# Substitutions in a minibinder against a Brevibacillus tail-collar fiber protein

The target is the tail-collar fiber protein from Brevibacillus, possibly a single domain of it.

Target sequence: MAQITTLHARNSYAKALGGDGSFPRVVSLAFGDGGHDPSNVTKDKPIPATQTDLFRRVATLPVEGKSYPADGVVRFSVKLIRDKIPGNAFSEAAIVDDQGKALAIQTFGLKTISPNEEFYYDWEELI

Starting binder sequence: MKIRRRITMYAKNLDTGTYNISISDQDEDGDVPFAKAIAKDDEEYKKIMKKIDKNYDYSFELINI

The predicted pose of the binder on its target:
Amino acid sequence: MAQITTLHARNSYAKALGGDGSFPRVVSLAFGDGGHDPSNVTKDKPIPATQTDLFRRVATLPVEGKSYPADGVVRFSVKLIRDKIPGNAFSEAAIVDDQGKALAIQTFGLKTISPNEEFYYDWEELI
Amino acid sequence: MKIRRRITMYAKNLDTGTYNISISDQDEDGDVPFAKAIAKDDEEYKKIMKKIDKNYDYSFELINI
């Protein structure tokens, strides 16, 4: 499983800390099916540090739940059902800000949503 | 600023009521503990999720119980 913090996010965080900008607001989670090795779907593939978006975005879902379960932690939650994910499979995810830009990207082996399953995806940033 | 991430993915089987739960607790270096659990019903699922909420420094404890 691989992940990056995007250059957009790192620049935005640095400016916010310096008092010359604001922290980006997460409004959605994006999902794609391009994050796995095409020759071995159980394997993630490397993410270039300069990547700006998912390899193949197939869905962008509004955050359904947001909470602060501990000091320095924010949790973003979505429920994944087959009708919301074209192809009923995904191998990458991102948190997306109100400018539509990815702040962080994760890749993993391909996950398939079976007809009798409900998937829940919780993304927590621990600062 | 160092940002650590914990990602919990869980699938409920609607026919059996069981949950498959996986947790990835990764930092910027990408090399972090990974845990899995199976909950037999909603009650067991709630107990596991409560442990997750309490144990940000001890994600591995879920796989040893």
């Amino acid at each position: 499983m691989a992940q990056i913090t995007t250059l957009h996010a790192r620049n935005s965080y640095a400016k916010a800390l310096g008092g010359d900008g604001s922290f980006p607001r997460v409004v959605s989670l994006a999902f794609g099916d391009g994050g796995h090795d095409p020759s071995n779907v159980t394997k993630d593939k490397p993410i270039p540090a300069t990547q700006t978006d998912l390899f193949r975005r197939v869905a962008t879902l509004p955050v359904e739940g947001k909470s602060y379960p501990a000091d320095g932690v924010v949790r973003f939650s979505v429920k994944l059902i087959r009708d919301k994910i074209p192809g009923n499979a995904f191998s990458e995810a991102a948190i997306v800000d109100d400018q539509g830009k990815a702040l962080a990207i994760q890749t993993f082996g391909l996950k398939t949503i079976s007809p009798n399953e409900e998937f829940y995806y919780d993304w927590e940033e621990l600062i | 600023m160092k940002i650590r991430r914990r990602i919990t993915m869980y699938a409920k089987n609607l026919d059996t009521g069981t949950y498959n739960i996986s947790i990835s607790d990764q930092d910027e270096d990408g090399d972090v503990p990974f845990a899995k659990a199976i909950a037999k019903d909603d009650e067991e699922y709630k107990k596991i999720m409560k442990k997750i909420d309490k144990n940000y420094d001890y994600s591995f404890e879920l796989i040893n119980i």

All structures, gains, losses and neutral effects described here are computed rather than measured.

## Mutant 1

Binder alanine 11 is changed to glycine and leucine 14 to valine. Ala11 rests against target Phe119, and Leu14 against target Asn116 and Glu118. This variant is predicted to bind worse and is dropped. Val14 keeps the same partners, but Gly11 only grazes Phe119. Glycine probably removes useful packing and makes the strand more flexible.

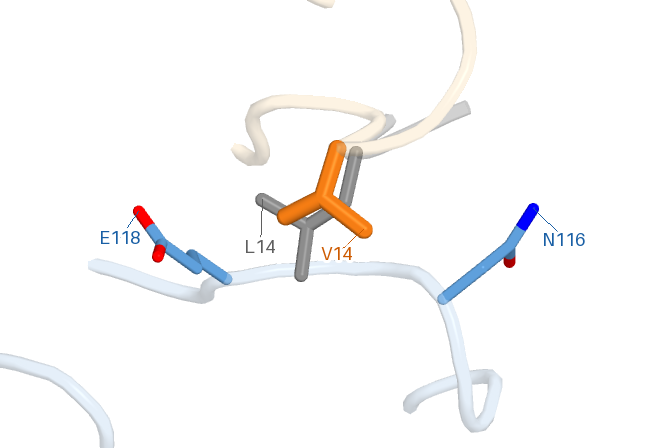
Leucine 14 to valine, with the old side chain in gray, the new one in orange, and target Asn116 and Glu118 in blue. Each close-up shows one of several predicted models, with close polar atoms joined by dashes; the text counts only contacts that most of the models share.

## Mutant 2

The substitutions are arginine 5 to tyrosine and aspartate 53 to glutamine. Arg5 forms a salt bridge with target Glu125, and Asp53 with target Arg75. Applied to this binder, the pair is predicted to be detrimental to binding. Tyr5 adds contact with target Ala104 and Gln53 still touches Arg75, but both salt bridges disappear, which likely outweighs that packing.

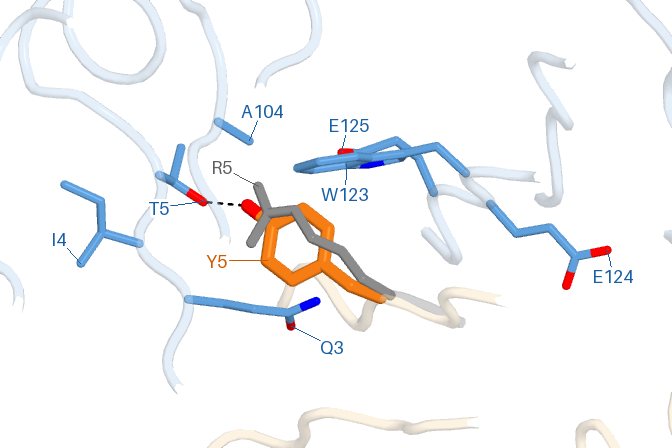
Arginine 5 to tyrosine, with target Gln3, Thr5, Ala104, Trp123 and Glu125.

## Mutant 3

Arginine 4 becomes lysine and arginine 5 becomes glutamine. Arg4 lies against target Leu126, while Arg5 pairs with target Glu125. The modelled complex is likely no tighter or looser than the parent's, so the parent stays. Lys4 keeps only the backbone hydrogen bond to Leu126. Gln5 hydrogen-bonds to Glu125 and retains packing against target Trp123, perhaps offsetting the lost charge pairing.

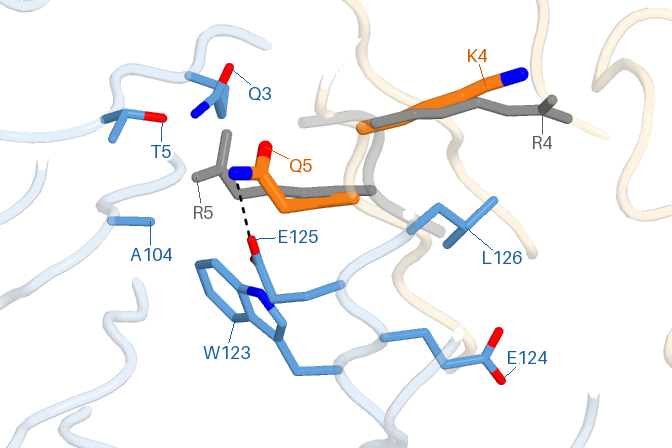
Arginine 4 to lysine and arginine 5 to glutamine, with target Trp123, Glu125 and Leu126.

## Mutant 4

Threonine 8 is changed to isoleucine and phenylalanine 34 to glutamate. Thr8 shares a backbone hydrogen bond with target Asp122, and Phe34 scarcely reaches target Met1. With these substitutions, the parent is predicted to be outperformed, and both are carried forward. Ile8 keeps the backbone bond, Glu34 settles against target Met1, and binder Asp31 gains contact with target Ala2. Isoleucine may support the strand, and glutamate may suit the loop better than a little-used aromatic ring, but their contributions cannot be separated.

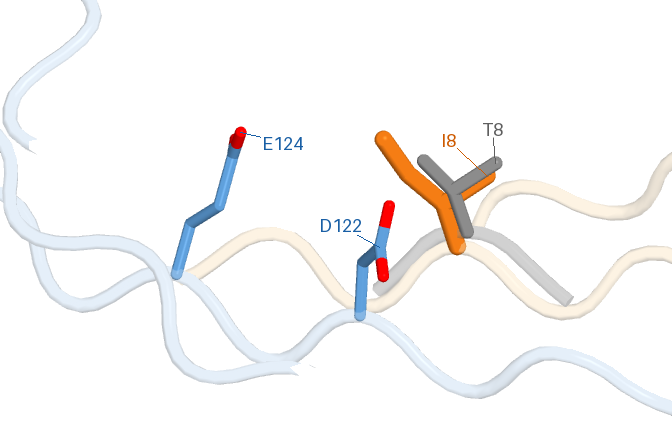
Threonine 8 to isoleucine, with target Asp122 and Glu124.

## Mutant 5

The substitutions are isoleucine 7 to valine and tyrosine 56 to phenylalanine. Ile7 contacts target Gln106, Tyr121 and Trp123, while loop residue Tyr56 hydrogen-bonds to target Arg75 and Glu124. The prediction amounts to a loss for binding. Val7 keeps the same neighbors, but Phe56 loses those hydrogen bonds and its packing against target Glu124 and Leu126. The missing hydroxyl is a plausible cause.

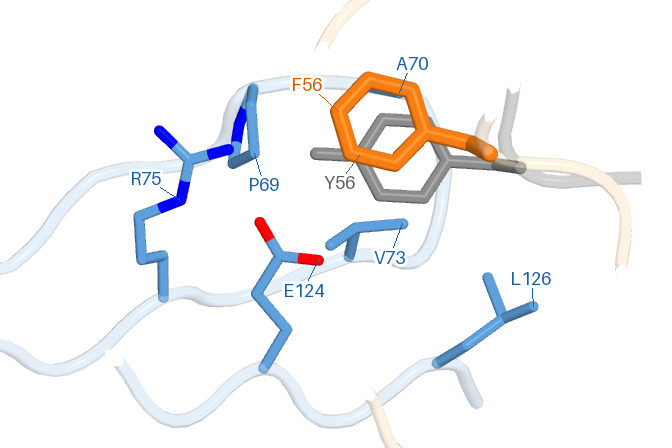
Tyrosine 56 to phenylalanine, with target Ala70, Val73, Arg75 and Glu124.

## Mutant 6

Arginine 5 becomes phenylalanine and aspartate 31 becomes asparagine. Arg5 bonds to target Thr5 and Glu125, and loop residue Asp31 contacts target Ala2 and the Gln3 backbone. When both are introduced into the parent, predicted binding declines. Phe5 gains packing against target Ile4 and Ala104 but loses the polar bonds, and Asn31 has no stable contact. An aromatic ring seems a poor partner for Glu125.

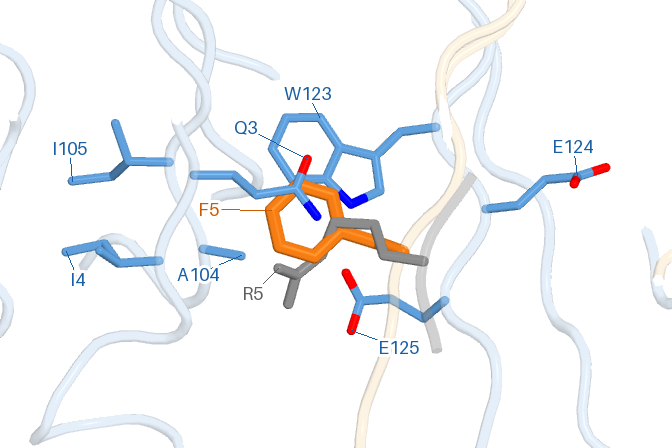
Arginine 5 to phenylalanine, with target Ile4, Ala104, Trp123 and Glu125.

## Mutant 7

Isoleucine 7 is changed to valine and isoleucine 8 to lysine. Ile7 sits against target Gln106, Tyr121 and Trp123, and Ile8 pairs with the target Asp122 backbone. The variant is expected to bind worse and is discarded. Val7 retains its partners, and Lys8 forms salt bridges with target Asp122 and Glu124 but approaches target Arg75. That repulsion, lysine's lower strand preference or the smaller valine may outweigh the new bridges.

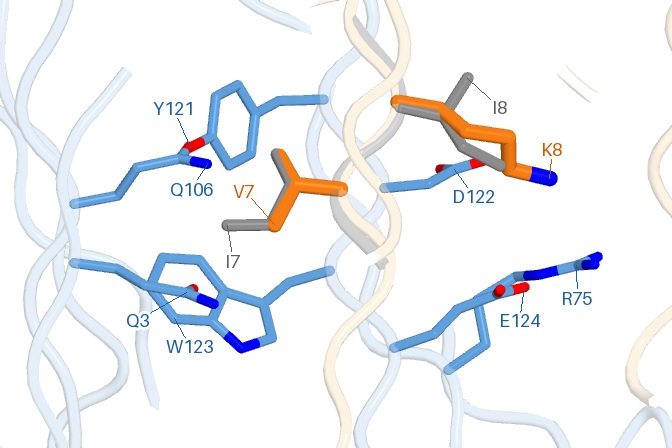
Isoleucine 7 to valine and isoleucine 8 to lysine, with target Arg75, Tyr121, Asp122 and Glu124.

## Mutant 8

The substitutions are aspartate 31 to asparagine and lysine 46 to leucine. Asp31 touches target Ala2 and Gln3, whereas Lys46, in the helix, has no lasting target contact. In this binder, the pair is predicted to be neutral and is not kept. Asn31 hydrogen-bonds to the target Met1 backbone, and Leu46 remains unengaged. This tolerance of Asn31 suggests that Phe5 is the main liability in mutant 6.

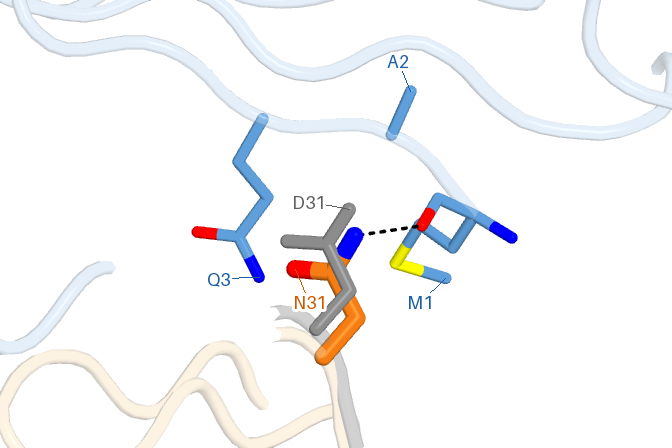
Aspartate 31 to asparagine, with target Met1, Ala2 and Gln3.

## Mutant 9

Isoleucine 8 becomes valine and serine 22 becomes threonine. Ile8 bonds to the target Asp122 backbone, and Ser22, in the second strand, brushes target Met1. The computed complex is about as tight as the parent's, and the parent is retained. Val8 preserves the bond, while Thr22 makes no persistent contact. Position 8 appears to accept either of these beta-branched, strand-favoring residues.

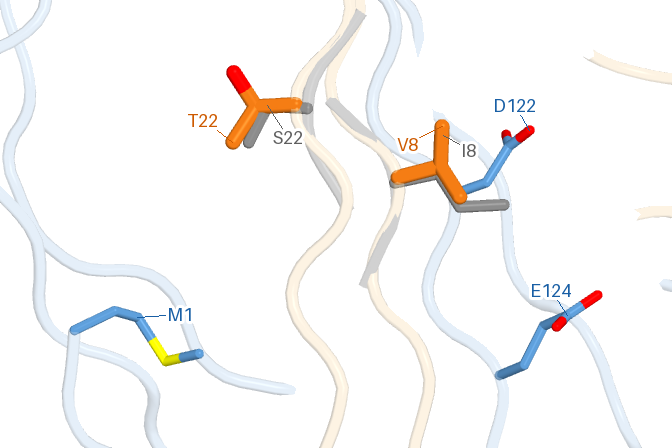
Isoleucine 8 to valine and serine 22 to threonine, with target Met1, Asp122 and Glu124.

## Mutant 10

Isoleucine 3 is changed to arginine and asparagine 13 to leucine. Ile3, just before the first strand, leans on target Leu126, and Asn13 lightly touches target Asn116. If both changes are made, the parent is expected to remain the better binder. Arg3 only skims target Thr5 and Leu126, and Leu13 stays marginal. Losing a hydrophobic side chain at position 3 may be responsible.

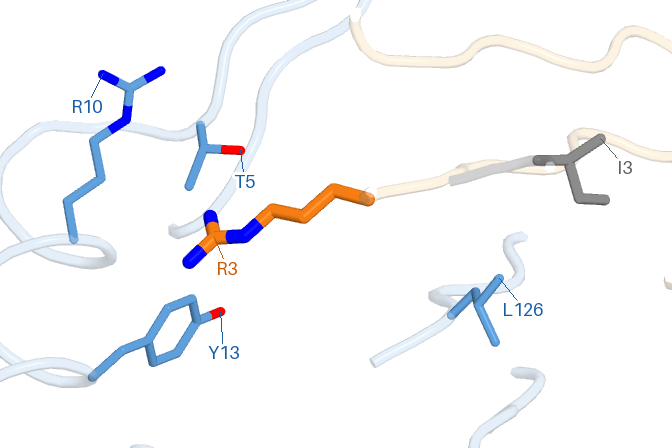
Isoleucine 3 to arginine, with the old binder overlaid on the new pose, beside target Thr5, Arg10, Tyr13 and Leu126.

## Mutant 11

The substitutions are arginine 6 to lysine and asparagine 13 to serine. Arg6 shares a backbone hydrogen bond with target Glu124, and Asn13 grazes target Asn116. When these enter the parent, modelled binding weakens. Lys6 keeps the bond and lies against Glu124, while Ser13 remains peripheral. Contacts shift elsewhere, but the local ones do not explain the loss.

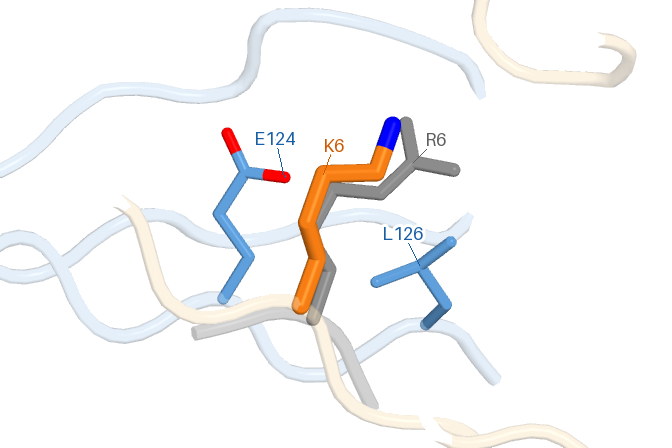
Arginine 6 to lysine, with target Glu124 and Leu126.

## Mutant 12

Lysine 2 becomes arginine and arginine 5 becomes proline. Lys2 hardly meets target Ile127, while Arg5 engages target Thr5, Trp123 and Glu125. This variant is a weaker predicted binder and is set aside. Arg2 makes only glancing contact, and Pro5 touches target Gln3 and Trp123 without the polar bonds. Proline also lacks an amide hydrogen and probably distorts the strand.

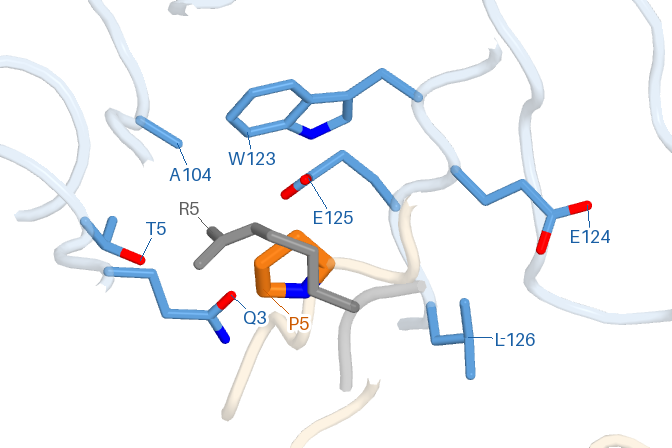
Arginine 5 to proline, with target Gln3, Thr5, Trp123 and Glu125.

## Mutant 13

Isoleucine 7 is changed to methionine and asparagine 13 to isoleucine. Ile7 nestles among target Gln106, Tyr121 and Trp123, and Asn13 just reaches target Asn116. Applied to the parent, the changes are predicted to impair binding. Met7 keeps Tyr121 but trades its other partners for target Met1 and Phe108, while Ile13 adds little contact. A long, unbranched side chain may fit position 7 poorly.

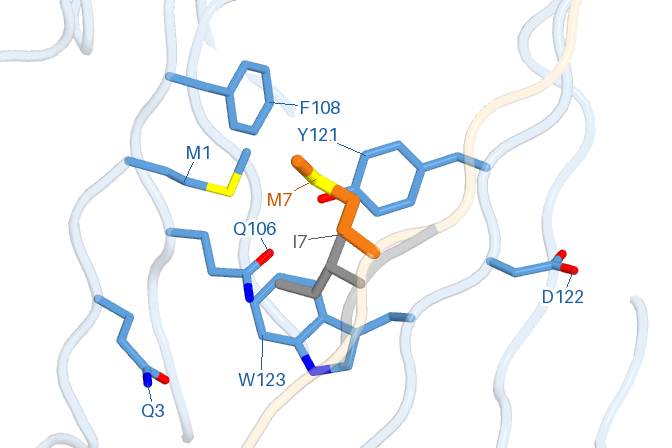
Isoleucine 7 to methionine, with target Met1, Gln106, Phe108, Tyr121 and Trp123.

## Mutant 14

The substitutions are arginine 6 to methionine and aspartate 31 to leucine. Arg6 pairs with the target Glu124 backbone, and Asp31 contacts target Ala2 and Gln3. The modelled complex is likely far looser than the parent's. Met6 keeps the backbone bond, but Leu31 disengages. Removing a positive charge beside Glu124 and placing a hydrophobic residue in an acidic binder loop may both contribute.

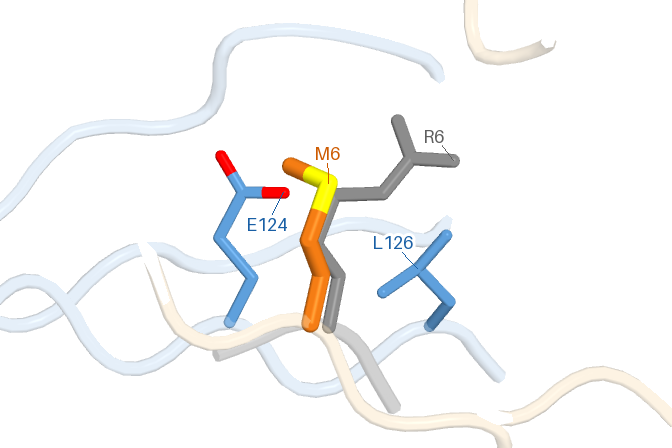
Arginine 6 to methionine, with target Glu124 and Leu126.

## Mutant 15

Arginine 6 becomes asparagine and leucine 14 becomes serine. Arg6 bonds to the target Glu124 backbone, and Leu14 lies across target Asn116 and Glu118. With these changes, the parent is predicted to remain the better binder by a wide margin. Asn6 adds a hydrogen bond to Glu124, and Ser14 adds one to the Asn116 backbone but loses leucine's packing. The new bonds apparently cannot replace the lost charge and bulk.

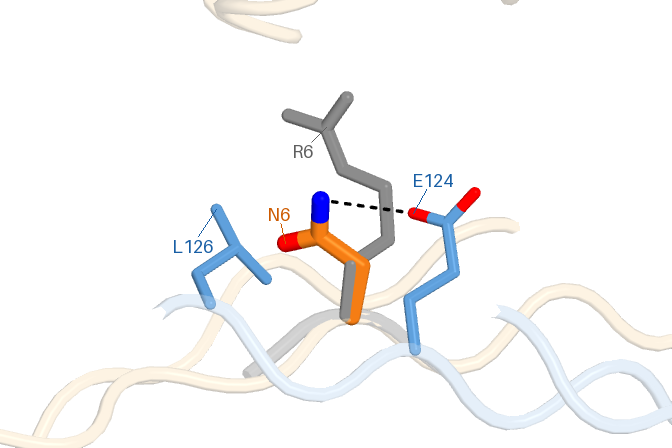
Arginine 6 to asparagine, with target Glu124 and Leu126.

## Mutant 16

Leucine 14 is changed to glutamine and tyrosine 56 to phenylalanine. Leu14 contacts target Asn116 and Glu118, and Tyr56 hydrogen-bonds to target Arg75 and Glu124. Taken together, the substitutions are a computed loss for binding. Gln14 keeps its partners and gains a hydrogen bond to Glu118, whereas Phe56 again loses its polar bonds. The recurrence points toward the tyrosine hydroxyl, although its removal is not tested alone.

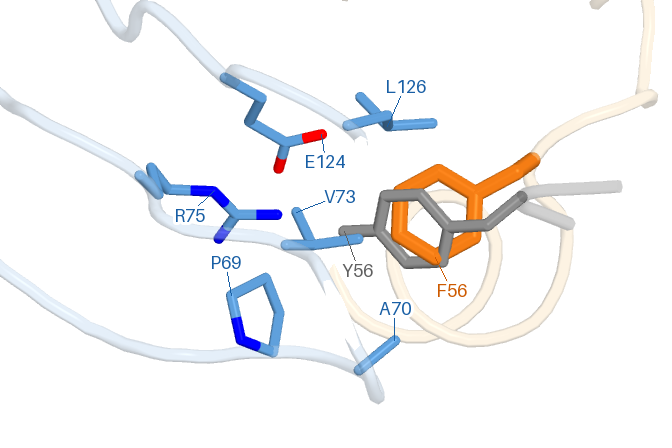
Tyrosine 56 to phenylalanine, with target Val73, Arg75, Glu124 and Leu126.

## Mutant 17

The substitutions are arginine 5 to threonine and isoleucine 7 to serine. Arg5 forms a salt bridge with target Glu125, and Ile7 contacts target Gln106, Tyr121 and Trp123. When both are introduced, predicted binding falls. Thr5 hydrogen-bonds to target Gln3 and Glu125, and Ser7 bonds to Gln106 but packs only against Tyr121. Shortening both side chains probably sacrifices too much packing along with the salt bridge.

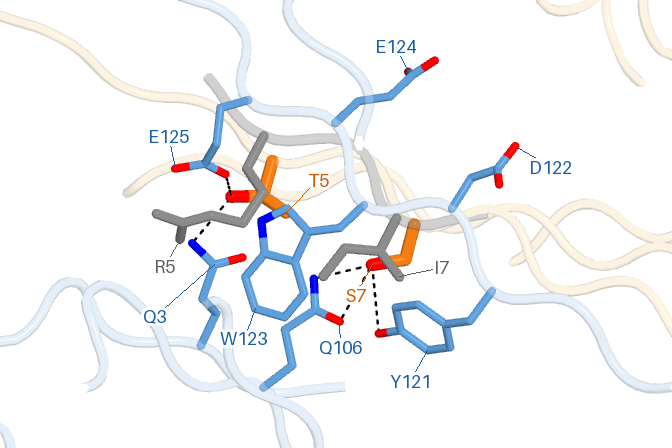
Arginine 5 to threonine and isoleucine 7 to serine, with target Gln3, Gln106, Tyr121, Trp123 and Glu125.

## Mutant 18

Isoleucine 7 becomes threonine and glutamine 26 becomes serine. Ile7 touches target Gln106, Tyr121 and Trp123, and Gln26, in the second strand, hydrogen-bonds to the target Gln3 backbone. This variant is predicted to bind better and is kept. Thr7 gives up Trp123 but hydrogen-bonds to Gln106 while still resting against it and Tyr121. Ser26 scarcely meets Gln3, and the nearby binder loop makes backbone bonds with target Met1 and Gln3. Threonine may combine a branched shape with a useful hydroxyl, and serine may make room for the loop, but neither effect is isolated.

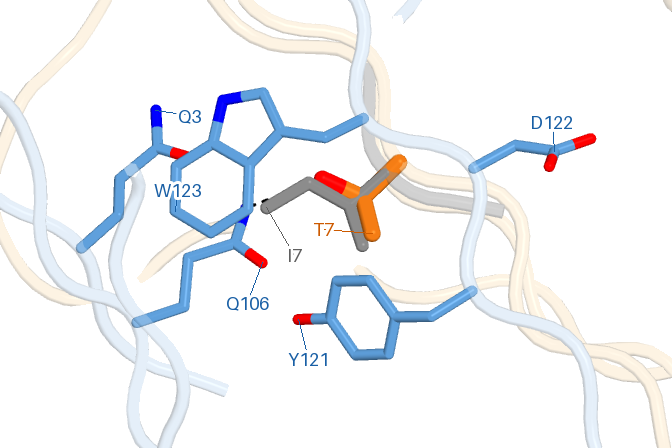
Isoleucine 7 to threonine, with target Gln106, Tyr121 and Trp123.

## Final design and target preferences

The best design is mutant 18, which is predicted to bind far better than the starting binder. It carries threonine 8 to isoleucine, phenylalanine 34 to glutamate, isoleucine 7 to threonine and glutamine 26 to serine.

Final binder sequence: MKIRRRTIMYAKNLDTGTYNISISDSDEDGDVPEAKAIAKDDEEYKKIMKKIDKNYDYSFELINI

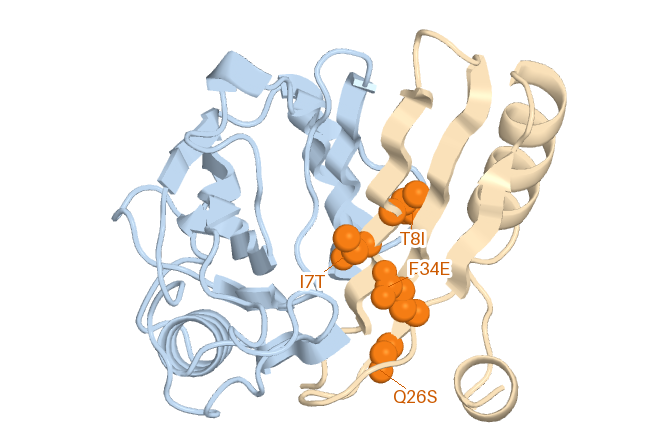
The final complex, with the target in pale blue, the binder in pale orange and side chains that differ from the start as orange spheres.

The predictions favor a binder whose residues 4 to 14 pair, backbone to backbone, with the target segment from Leu126 back to Asn116. Because substitutions come in pairs, individual side-chain preferences remain inferences. On the binder, they point to a hydrophobic residue at 3 and a long polar residue at 5, arginine or possibly glutamine, facing target Glu125. They also favor arginine at 6 beside target Glu124, threonine at 7 beside target Gln106, isoleucine or valine at 8, alanine at 11 against target Phe119, and leucine at 14.

Beyond that strand, the predictions favor binder Tyr56 bonded to target Arg75 and Glu124, binder Asp53 paired with target Arg75, and polar residues at binder positions 26, 31 and 34 near the target's N-terminus. They disfavor glycine or proline in the pairing strand, aromatic residues at 5, replacement of Arg6, and removal of the Tyr56 hydroxyl. An added hydrogen bond or salt bridge does not by itself improve predicted binding, particularly when packing or an existing charge pair is given up for it.